Biochemist: Which surface of ecarpholin S, a basic phospholipase A2 homolog from Echis carinatus, does this nanobody cover? Numbering is sequential along each chain, with no antibody scheme.

Target: SVVELGKMIIQETGKSPFPSYTSYGCFCGGGERGPPLDATDRCCLAHSCCYDTLPDCSPKTDRYKYKRENGEIICENSTSCKKRICECDKAVAVCLRKNLNTYNKKYTYYPNFWCKGDIEKC

Starting binder: EVQLLESGGGLVQPGGSLRLSCAASGFTSNSYFQSWVRQAPGKGPEWVSGIRQGNGKTYYADSVKGRFTISRDNSKNTLYLQMNSLRAEDTAVYYCARLESGGFFSSTWYRGQGTLVTVSS

In silico complex, binder last:
């Protein structure tokens, strides 16, 4: 759920999801139109695409458990949805961490109406 | 019908001050985040400042920090931008923008029609 995702993001990046990632660029915070502005924004597009592979799951609300071993996120869940949601959330948290060096503060509060491309395809 | 109406723009000399207002109407829910954005002629858009609903915490782009102050009057449902020490590079159309949902997966932004600020001798 958004609870576990927010916790992962804080743990990986040291940044609070609000304000750092809930309205960043065109895709962090739920946008559909591109183009993605940078590597951080591409992480969020990939995350949206990951959730799109789970049409019968409820990623926003379905709670799951995870643990850390040597800093690595381990998704240990008993149902297919919880495990797949956890893997999507792990992927974006790792991706955001990897791209912190290019995080751009001018994109932190990027309104969707500036994103004028076509709906991005996964 | 939802509306954001900006006012207070005009011509001002460098070093001068202006106060922009944004009156909101027709919104049925509390906004999550309210901000000012601007677009100079021939340039890409730039976020300027924001204020978070609830706790009132304020945020500024580096280009305006120390010179601009965002504030809100909840009784009038009006957002303000006090602009001091204006420079030629502050010349732009200024838009009030309002984020109506704050969920991580759900962002809905509204924008007004804009008010022109010209900083020139």
């Amino acid at each position: 759920s958004v609870v576990e995702l927010g916790k992962m993001i804080i743990q990986e990046t040291g940044k609070s999801p609000f304000p750092s990632y809930t309205s960043y660029g065109c895709f962090c915070g739920g946008g559909e139109r591109g183009p993605p502005l940078d590597a951080t924004d591409r992480c969020c597009l990939a995350h949206s695409c990951c959730y799109d592979t789970l049409p019968d799951c409820s990623p926003k609300t379905d709670r799951y458990k995870y643990k850390r071993e040597n800093g690595e996120i381990i998704c240990e869940n008993s149902t297919s949805c919880k495990k797949r949601i956890c893997e999507c959330d792990k992927a974006v948290a790792v991706c955001l961490r990897k791209n912190l060096n290019t995080y751009n503060k001018k994109y932190t509060y990027y309104p969707n109406f500036w994103c004028k491309g076509d709906i991005e395809k996964c | 019908e939802v509306q954001l109406l900006e006012s207070g723009g005009g011509l001002v000399q460098p070093g001068g001050s202006l106060r922009l207002s944004c009156a909101a109407s027709g919104f049925t829910s509390n906004s999550y985040f309210q901000s000012w954005v601007r677009q100079a002629p021939g340039k890409g858009p730039e976020w300027v400042s924001g204020i978070r609903q609830g706790n009132g915490k304020t945020y500024y782009a580096d280009s305006v920090k120390g010179r601009f102050t965002i504030s809100r009057d909840n009784s009038k449902n009006t957002l303000y931008l006090q602009m001091n020490s204006l420079r030629a590079e502050d010349t732009a159309v200024y838009y009030c923008a309002r984020l109506e949902s704050g969920g991580f997966f759900s962002s809905t932004w509204y924008r007004g029609q804009g008010t022109l600020v010209t900083v020139s001798s």

Structural biologist: A largely hydrophobic one. The binder's CDR3 loop lies against the target's N-terminal helix and reaches toward its His47. CDR1 and CDR2 meet target loop residues Phe18 and Tyr109, while the framework rests on target Phe113 and Trp114. All structures and outcomes here are computed, with each verdict drawn from a predicted interface rather than an experiment.

Biochemist: What does isoleucine in place of Tyr59, in CDR2, do?

Structural biologist: It is computed to be neutral. Isoleucine touches target Tyr109 as tyrosine does, so that contact seems not to require a ring. The starting sequence remains the working design.

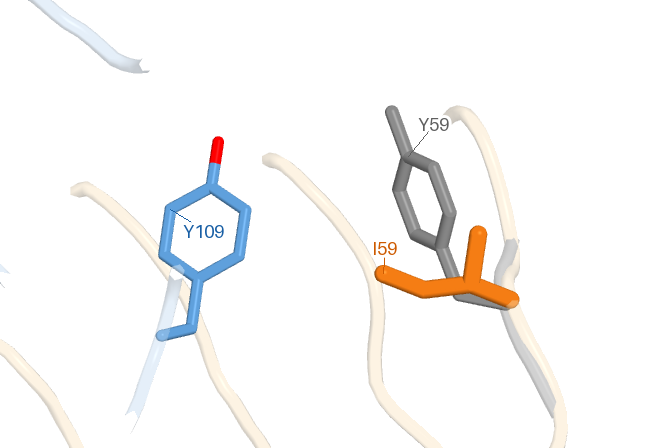
Isoleucine (orange) in place of Tyr59 (gray), with target Tyr109 (blue). Each close-up shows one of several predicted models, with close polar atoms joined by dashes; only those that persist from model to model count as bonds in the text.

Biochemist: And leucine in place of the binder's Trp109, in CDR3?

Structural biologist: That variant underperforms severely in silico. Tryptophan lies against target Pro111, Asn112 and Phe113, whereas with leucine the binder cannot be placed reliably. The broad indole ring probably serves as an anchor.

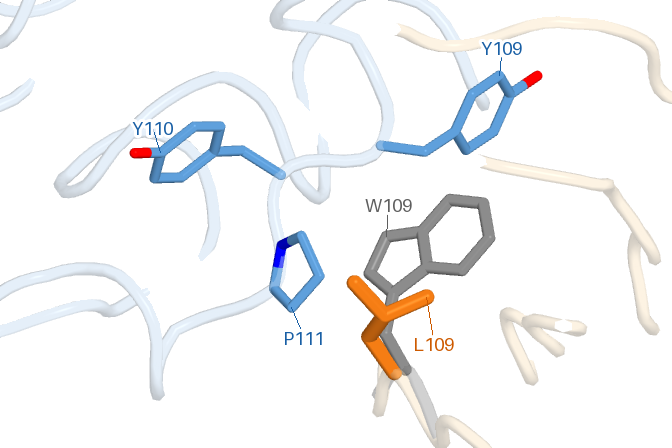
Leucine in place of Trp109, with target Tyr109, Tyr110 and Pro111.

Biochemist: What about phenylalanine in place of Tyr59?

Structural biologist: It is computed to be unfavorable. The position loses target Tyr109, the binder shifts, and its Phe33 and Arg52 leave target Phe18. The missing hydroxyl alone is a poor explanation, since the tolerated isoleucine lacks one too.

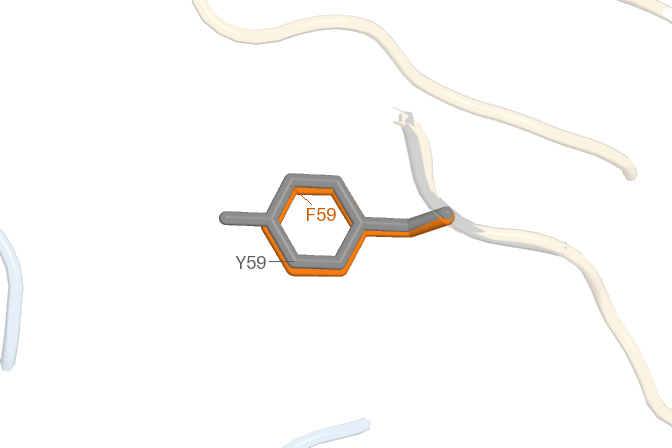
Phenylalanine in place of Tyr59, with no target residue nearby.

Biochemist: How does valine in place of Phe104, in CDR3, fare?

Structural biologist: It slightly outperforms in silico and enters the working design. Phenylalanine spans target Leu5, Ile9, Pro17, Tyr21 and Thr22, while valine touches only target Val2. Those contacts don't explain the gain, though a smaller residue may let the loop settle more easily.

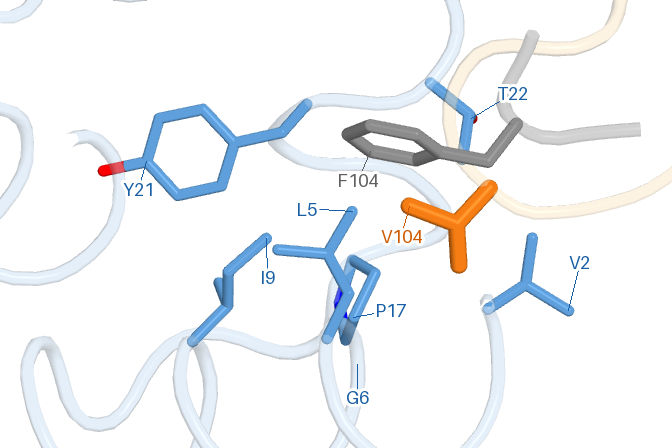
Valine in place of Phe104, with target residues including Val2, Leu5, Ile9 and Pro17.

Biochemist: And isoleucine in place of Ser101, in the same loop?

Structural biologist: This is computed to be favorable, and it is carried forward. Serine has no lasting partner, but isoleucine reaches target Phe18, plausibly burying more of that ring. Binder Tyr59 also gains target Phe18, binder Leu99 meets target Ser23, and binder Phe105 meets target Tyr21.

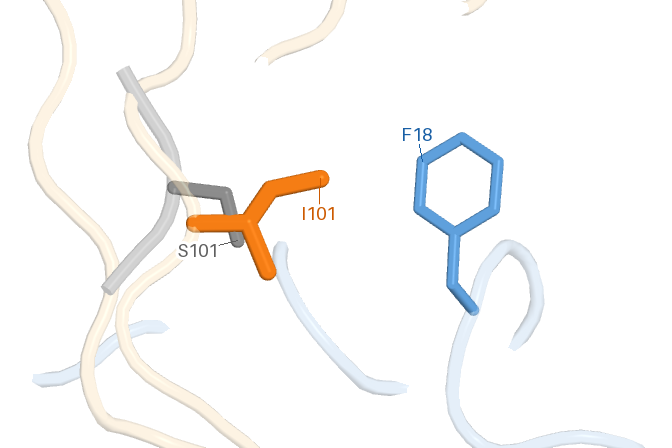
Isoleucine in place of Ser101, with target Phe18.

Biochemist: What follows from serine in place of Asn30, in CDR1?

Structural biologist: Essentially no change in silico, so it is not kept. Neither residue holds the target. Elsewhere, binder Asp62 gains a salt bridge to target Lys105, and binder Ser106 stops resting against target Lys60.

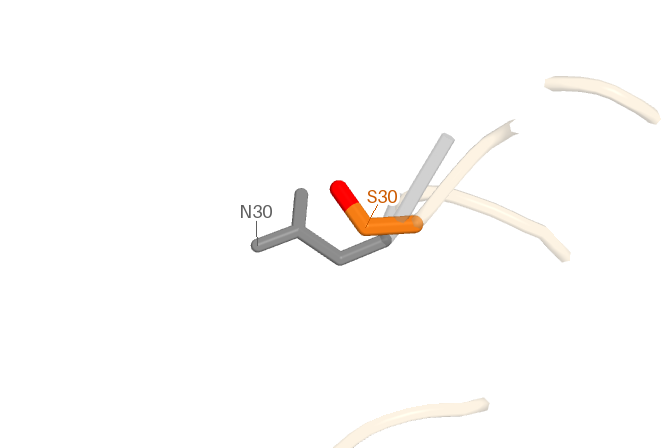
Serine in place of Asn30, with no target residue nearby.

Biochemist: Suppose a variant has isoleucine in place of Phe33 in CDR1, methionine in place of Tyr59, and lysine in place of Phe105 in CDR3.

Structural biologist: It is computed to be strongly unfavorable. In the working design, Phe105 fills a pocket of target Leu5, Ile9, Tyr21, Cys28, Cys44, His47 and Val92. Lysine instead sits beside the similarly charged target Lys60, and the binder shifts. Ile33 keeps target Phe18 and Tyr109, while Met59 keeps only the latter. An emptied pocket and repulsion are plausible causes, but the lysine is not isolated here.

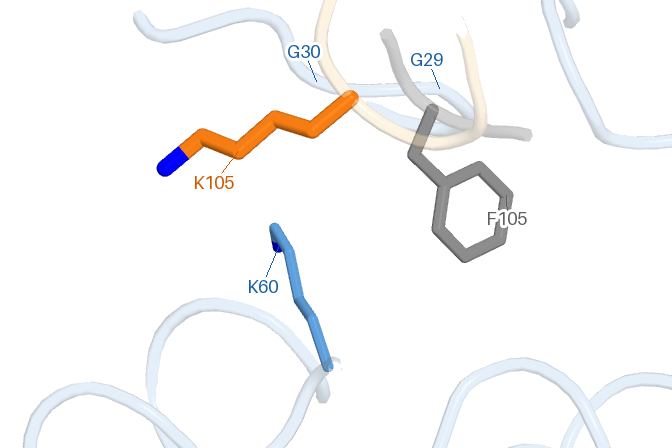
Lysine in place of Phe105, with target Gly29, Gly30 and Lys60.

Biochemist: And isoleucine in place of Phe33 alone?

Structural biologist: It comes out level in silico, and Phe33 stays. Both side chains contact target Phe18 and Tyr109, suggesting that hydrophobic bulk suffices. The preceding loss therefore probably involves the other replacements.

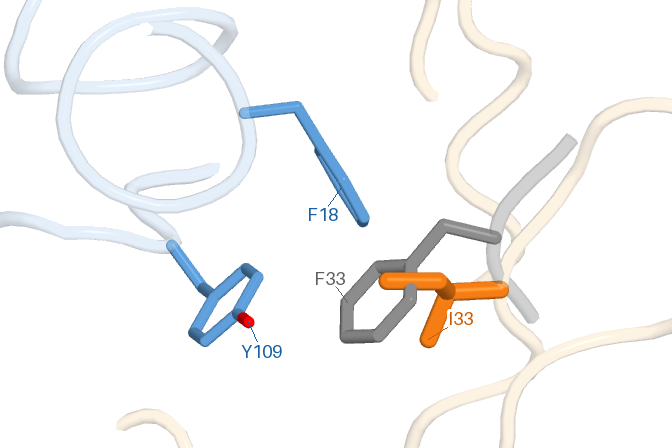
Isoleucine in place of Phe33, with target Phe18 and Tyr109.

Biochemist: What about valine in place of Ile101?

Structural biologist: In silico, it underperforms by a wide margin. Valine still touches target Phe18, but binder Phe33 and Tyr59 lose that ring, and binder Trp47 loses target Tyr109. Isoleucine's extra carbon may help seat the whole cluster, though the size of the drop is hard to explain.

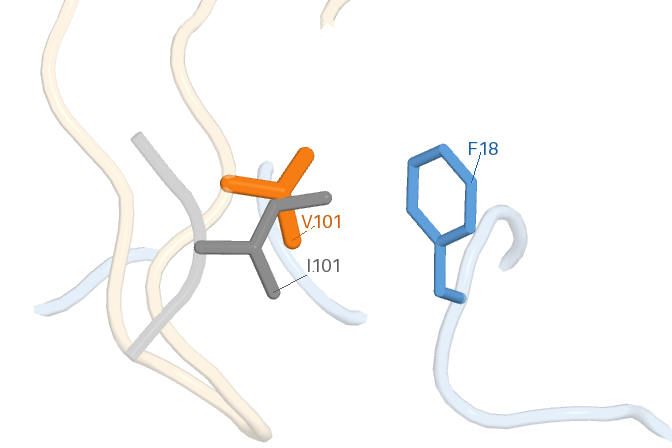
Valine in place of Ile101, with target Phe18.

Biochemist: Take phenylalanine in place of Ser29 and tryptophan in place of Phe33, both in CDR1, with serine in place of Arg52 in CDR2.

Structural biologist: Together they are computed to be neutral and are not adopted. Position 29 makes no stable contact either way, Trp33 retains target Phe18 and Tyr109, and Ser52 gives up arginine's contact with Phe18. Opposing effects could be cancelling.

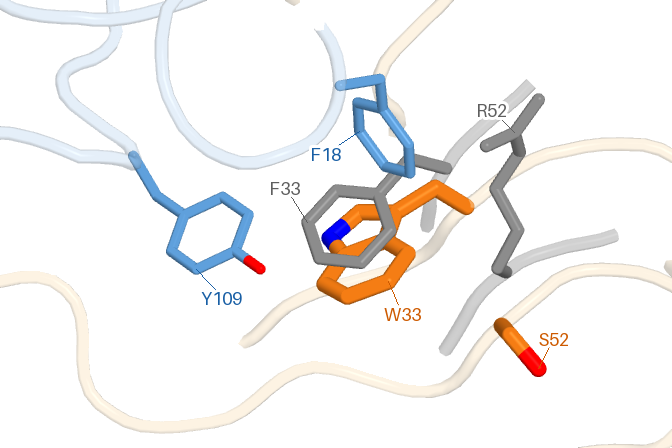
Tryptophan in place of Phe33 and serine in place of Arg52, with target Phe18 and Tyr109.

Biochemist: Within CDR3, what of threonine in place of Leu99, methionine in place of Phe105, and aspartate in place of Ser106?

Structural biologist: The combination underperforms in silico. Thr99 loses target Ser23, and Met105 stays in the pocket but loses target Leu5, Ile9 and Cys44. Asp106 turns a hydrogen bond with target Lys60 into a salt bridge. Reduced hydrophobic contact may outweigh that pairing, but no single replacement can be blamed.

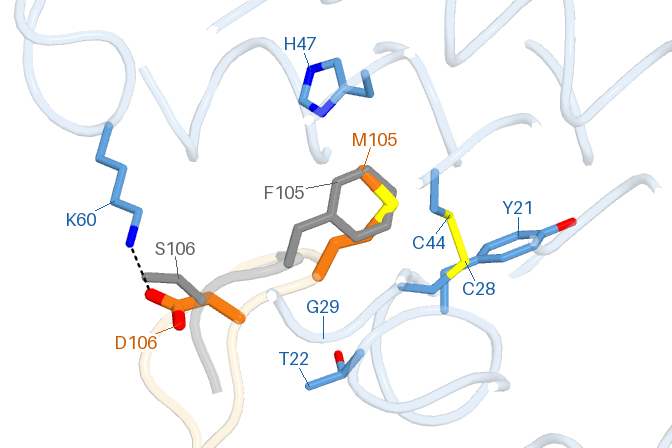
Methionine in place of Phe105 and aspartate in place of Ser106, with target residues including Tyr21, His47 and Lys60.

Biochemist: How about isoleucine in place of Arg52, asparagine in place of Phe105, and tyrosine in place of Trp109?

Structural biologist: That set is computed to be highly unfavorable. No dependable complex emerges, so the new contacts are unknown. In the working design, these positions cover target Phe18, the pocket and the patch around target Pro111, respectively. A polar pocket residue and a smaller anchoring ring could both contribute.

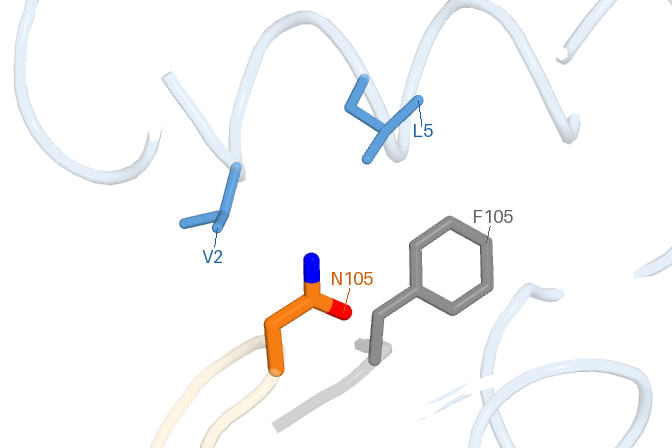
Asparagine in place of Phe105, with target Val2 and Leu5.

Biochemist: And glutamate in place of Arg52, serine in place of Ile101, and leucine in place of Val104?

Structural biologist: This variant underperforms heavily in silico. Positions 52 and 101 both lose target Phe18, as do binder Phe33 and Tyr59, although binder Tyr32 picks it up. Glu52 hydrogen-bonds to target Tyr109, and Leu104 trades target Leu5 and Pro17 for Val2. Undoing the favorable Ile101 probably accounts for part of the loss.

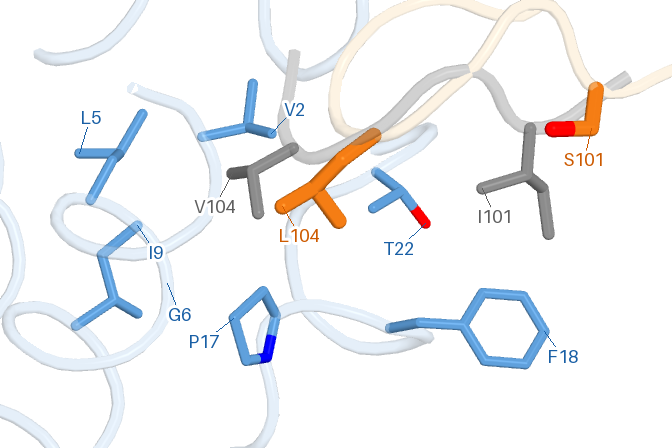
Leucine in place of Val104 and serine in place of Ile101, with target residues including Val2, Leu5, Pro17 and Phe18.

Biochemist: Consider phenylalanine in place of Ser29, threonine in place of Lys57 in CDR2, and leucine in place of Gly102 in CDR3.

Structural biologist: They are computed to be favorable, and all three join the working design. None of these positions consistently touches the target, before or after. However, binder Val104 gains target Val2 and a backbone hydrogen bond to target Thr22, and the backbone of Phe105 bonds to that of target Gly30. Some contacts lapse, including binder Ser106's hydrogen bond to target Lys60. The benefit seems indirect, perhaps through loop shape, and cannot be assigned to one replacement.

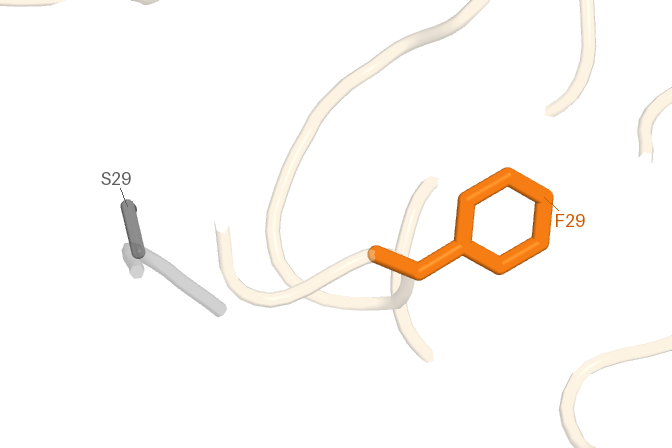
Phenylalanine in place of Ser29, with no target residue nearby.

Biochemist: What does methionine in place of Phe105 do by itself?

Structural biologist: It roughly matches the working design in silico and is not retained. Methionine keeps target Ile9, Cys28, Cys44 and the Gly30 bond, while losing Leu5, His47, Val92 and Leu96. The pocket apparently accepts a flexible nonpolar chain.

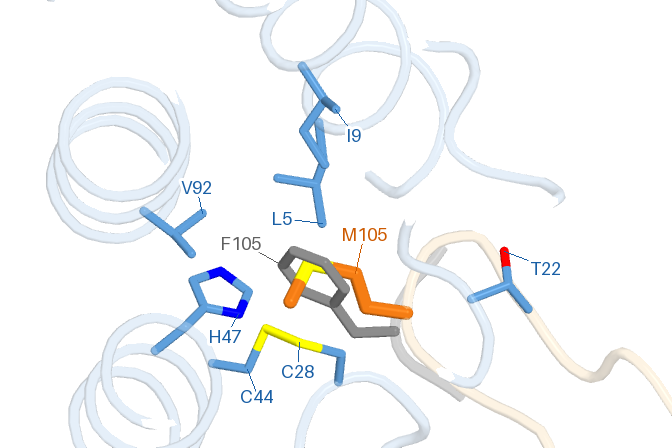
Methionine in place of Phe105, with target residues including Ile9, Cys28 and Cys44.

Biochemist: And glutamine in place of Thr108, in CDR3?

Structural biologist: The computed effect is negligible, so Thr108 stays. Threonine only grazes target Asn112 and glutamine finds no regular partner, suggesting a peripheral position.

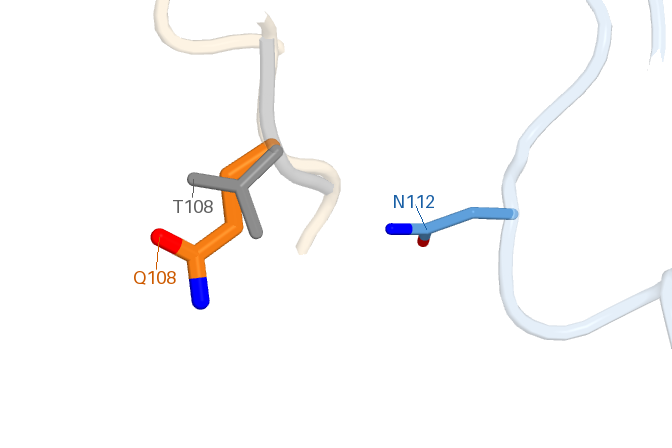
Glutamine in place of Thr108, with target Asn112.

Biochemist: What about methionine in place of Gln34, in CDR1?

Structural biologist: It is neutral in silico, leaving the working design unchanged. Neither residue engages the target. The framework gains contacts with target Phe113 and Trp114, while binder Phe33 loses target Phe18.

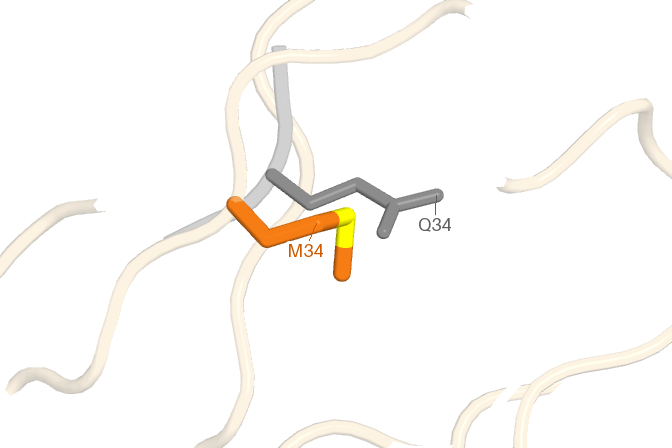
Methionine in place of Gln34, with no target residue nearby.

Biochemist: How does alanine in place of Trp109 fare?

Structural biologist: It is computed to be very unfavorable. Alanine keeps target Pro111 and Phe113 but loses Ser23, Tyr109 and a backbone hydrogen bond to Asn112. Binder Val104 also loses its bond to target Thr22. As with leucine, a smaller side chain seems unable to span this patch.

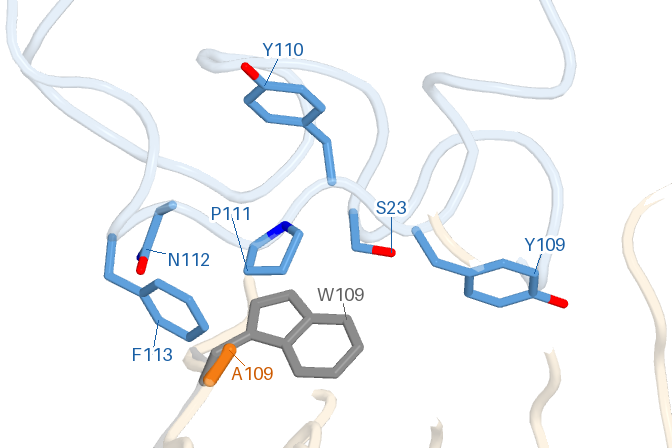
Alanine in place of Trp109, with target residues including Ser23, Tyr109, Pro111 and Phe113.

Biochemist: And leucine in place of Phe105?

Structural biologist: It outperforms the working design in silico and is kept. Leucine preserves target Leu5, Ile9, Cys28, Cys44, His47, Val92 and the Gly30 bond, exchanging Leu96 for Tyr21. Binder Val104 also gains target Gly6. A compact branched chain may fit this pocket better than a flat ring or linear methionine.

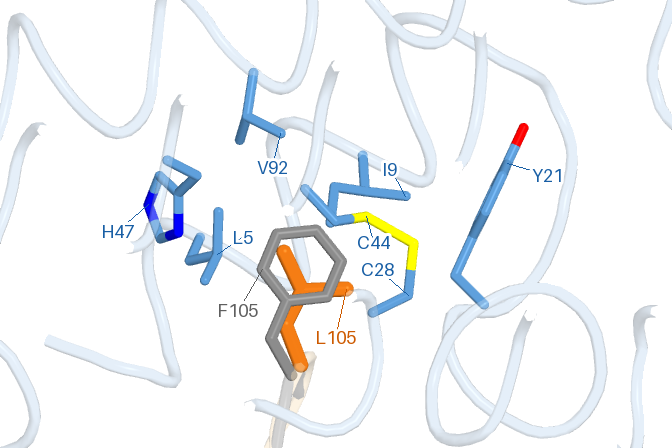
Leucine in place of Phe105, with target Leu5, Ile9, Tyr21, Cys28, Cys44, His47 and Val92.

Biochemist: Which design is best overall?

Structural biologist: The one carrying Phe29, Thr57, Ile101, Leu102, Val104 and Leu105. It far outperforms the start in silico, with a confidently predicted interface.

Its sequence: EVQLLESGGGLVQPGGSLRLSCAASGFTFNSYFQSWVRQAPGKGPEWVSGIRQGNGTTYYADSVKGRFTISRDNSKNTLYLQMNSLRAEDTAVYYCARLEILGVLSSTWYRGQGTLVTVSS

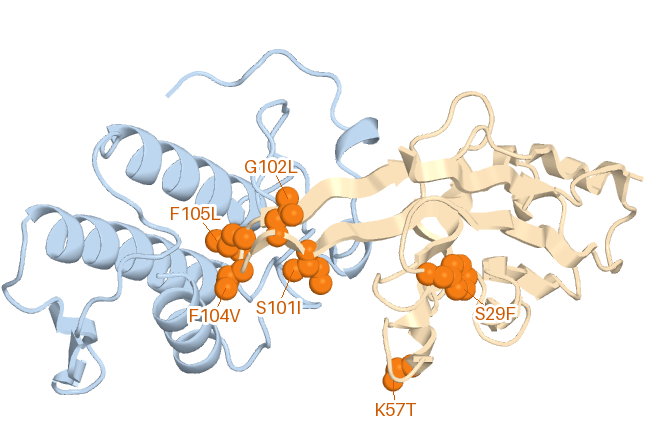
The final complex, with the target pale blue, the binder pale orange and the replaced side chains as orange spheres.

Biochemist: So what does this target want from a binder?

Structural biologist: The predictions favor a hydrophobic CDR3. They prefer leucine at binder position 105 for the pocket, a compact valine at 104 beside the target's N-terminal helix, isoleucine at 101 against target Phe18, and tryptophan at 109 across the patch around target Pro111. Hydrogen bonds to target Thr22, Gly29 and Gly30 accompany that fit. Binder position 33 accepts several bulky hydrophobic residues, and framework Val37 and Pro45 cover target Trp114.

The predictions argue against shrinking binder positions 101 or 109, and against phenylalanine at 59. Charged or polar residues at 105 also look best avoided, though that evidence comes only from combined replacements.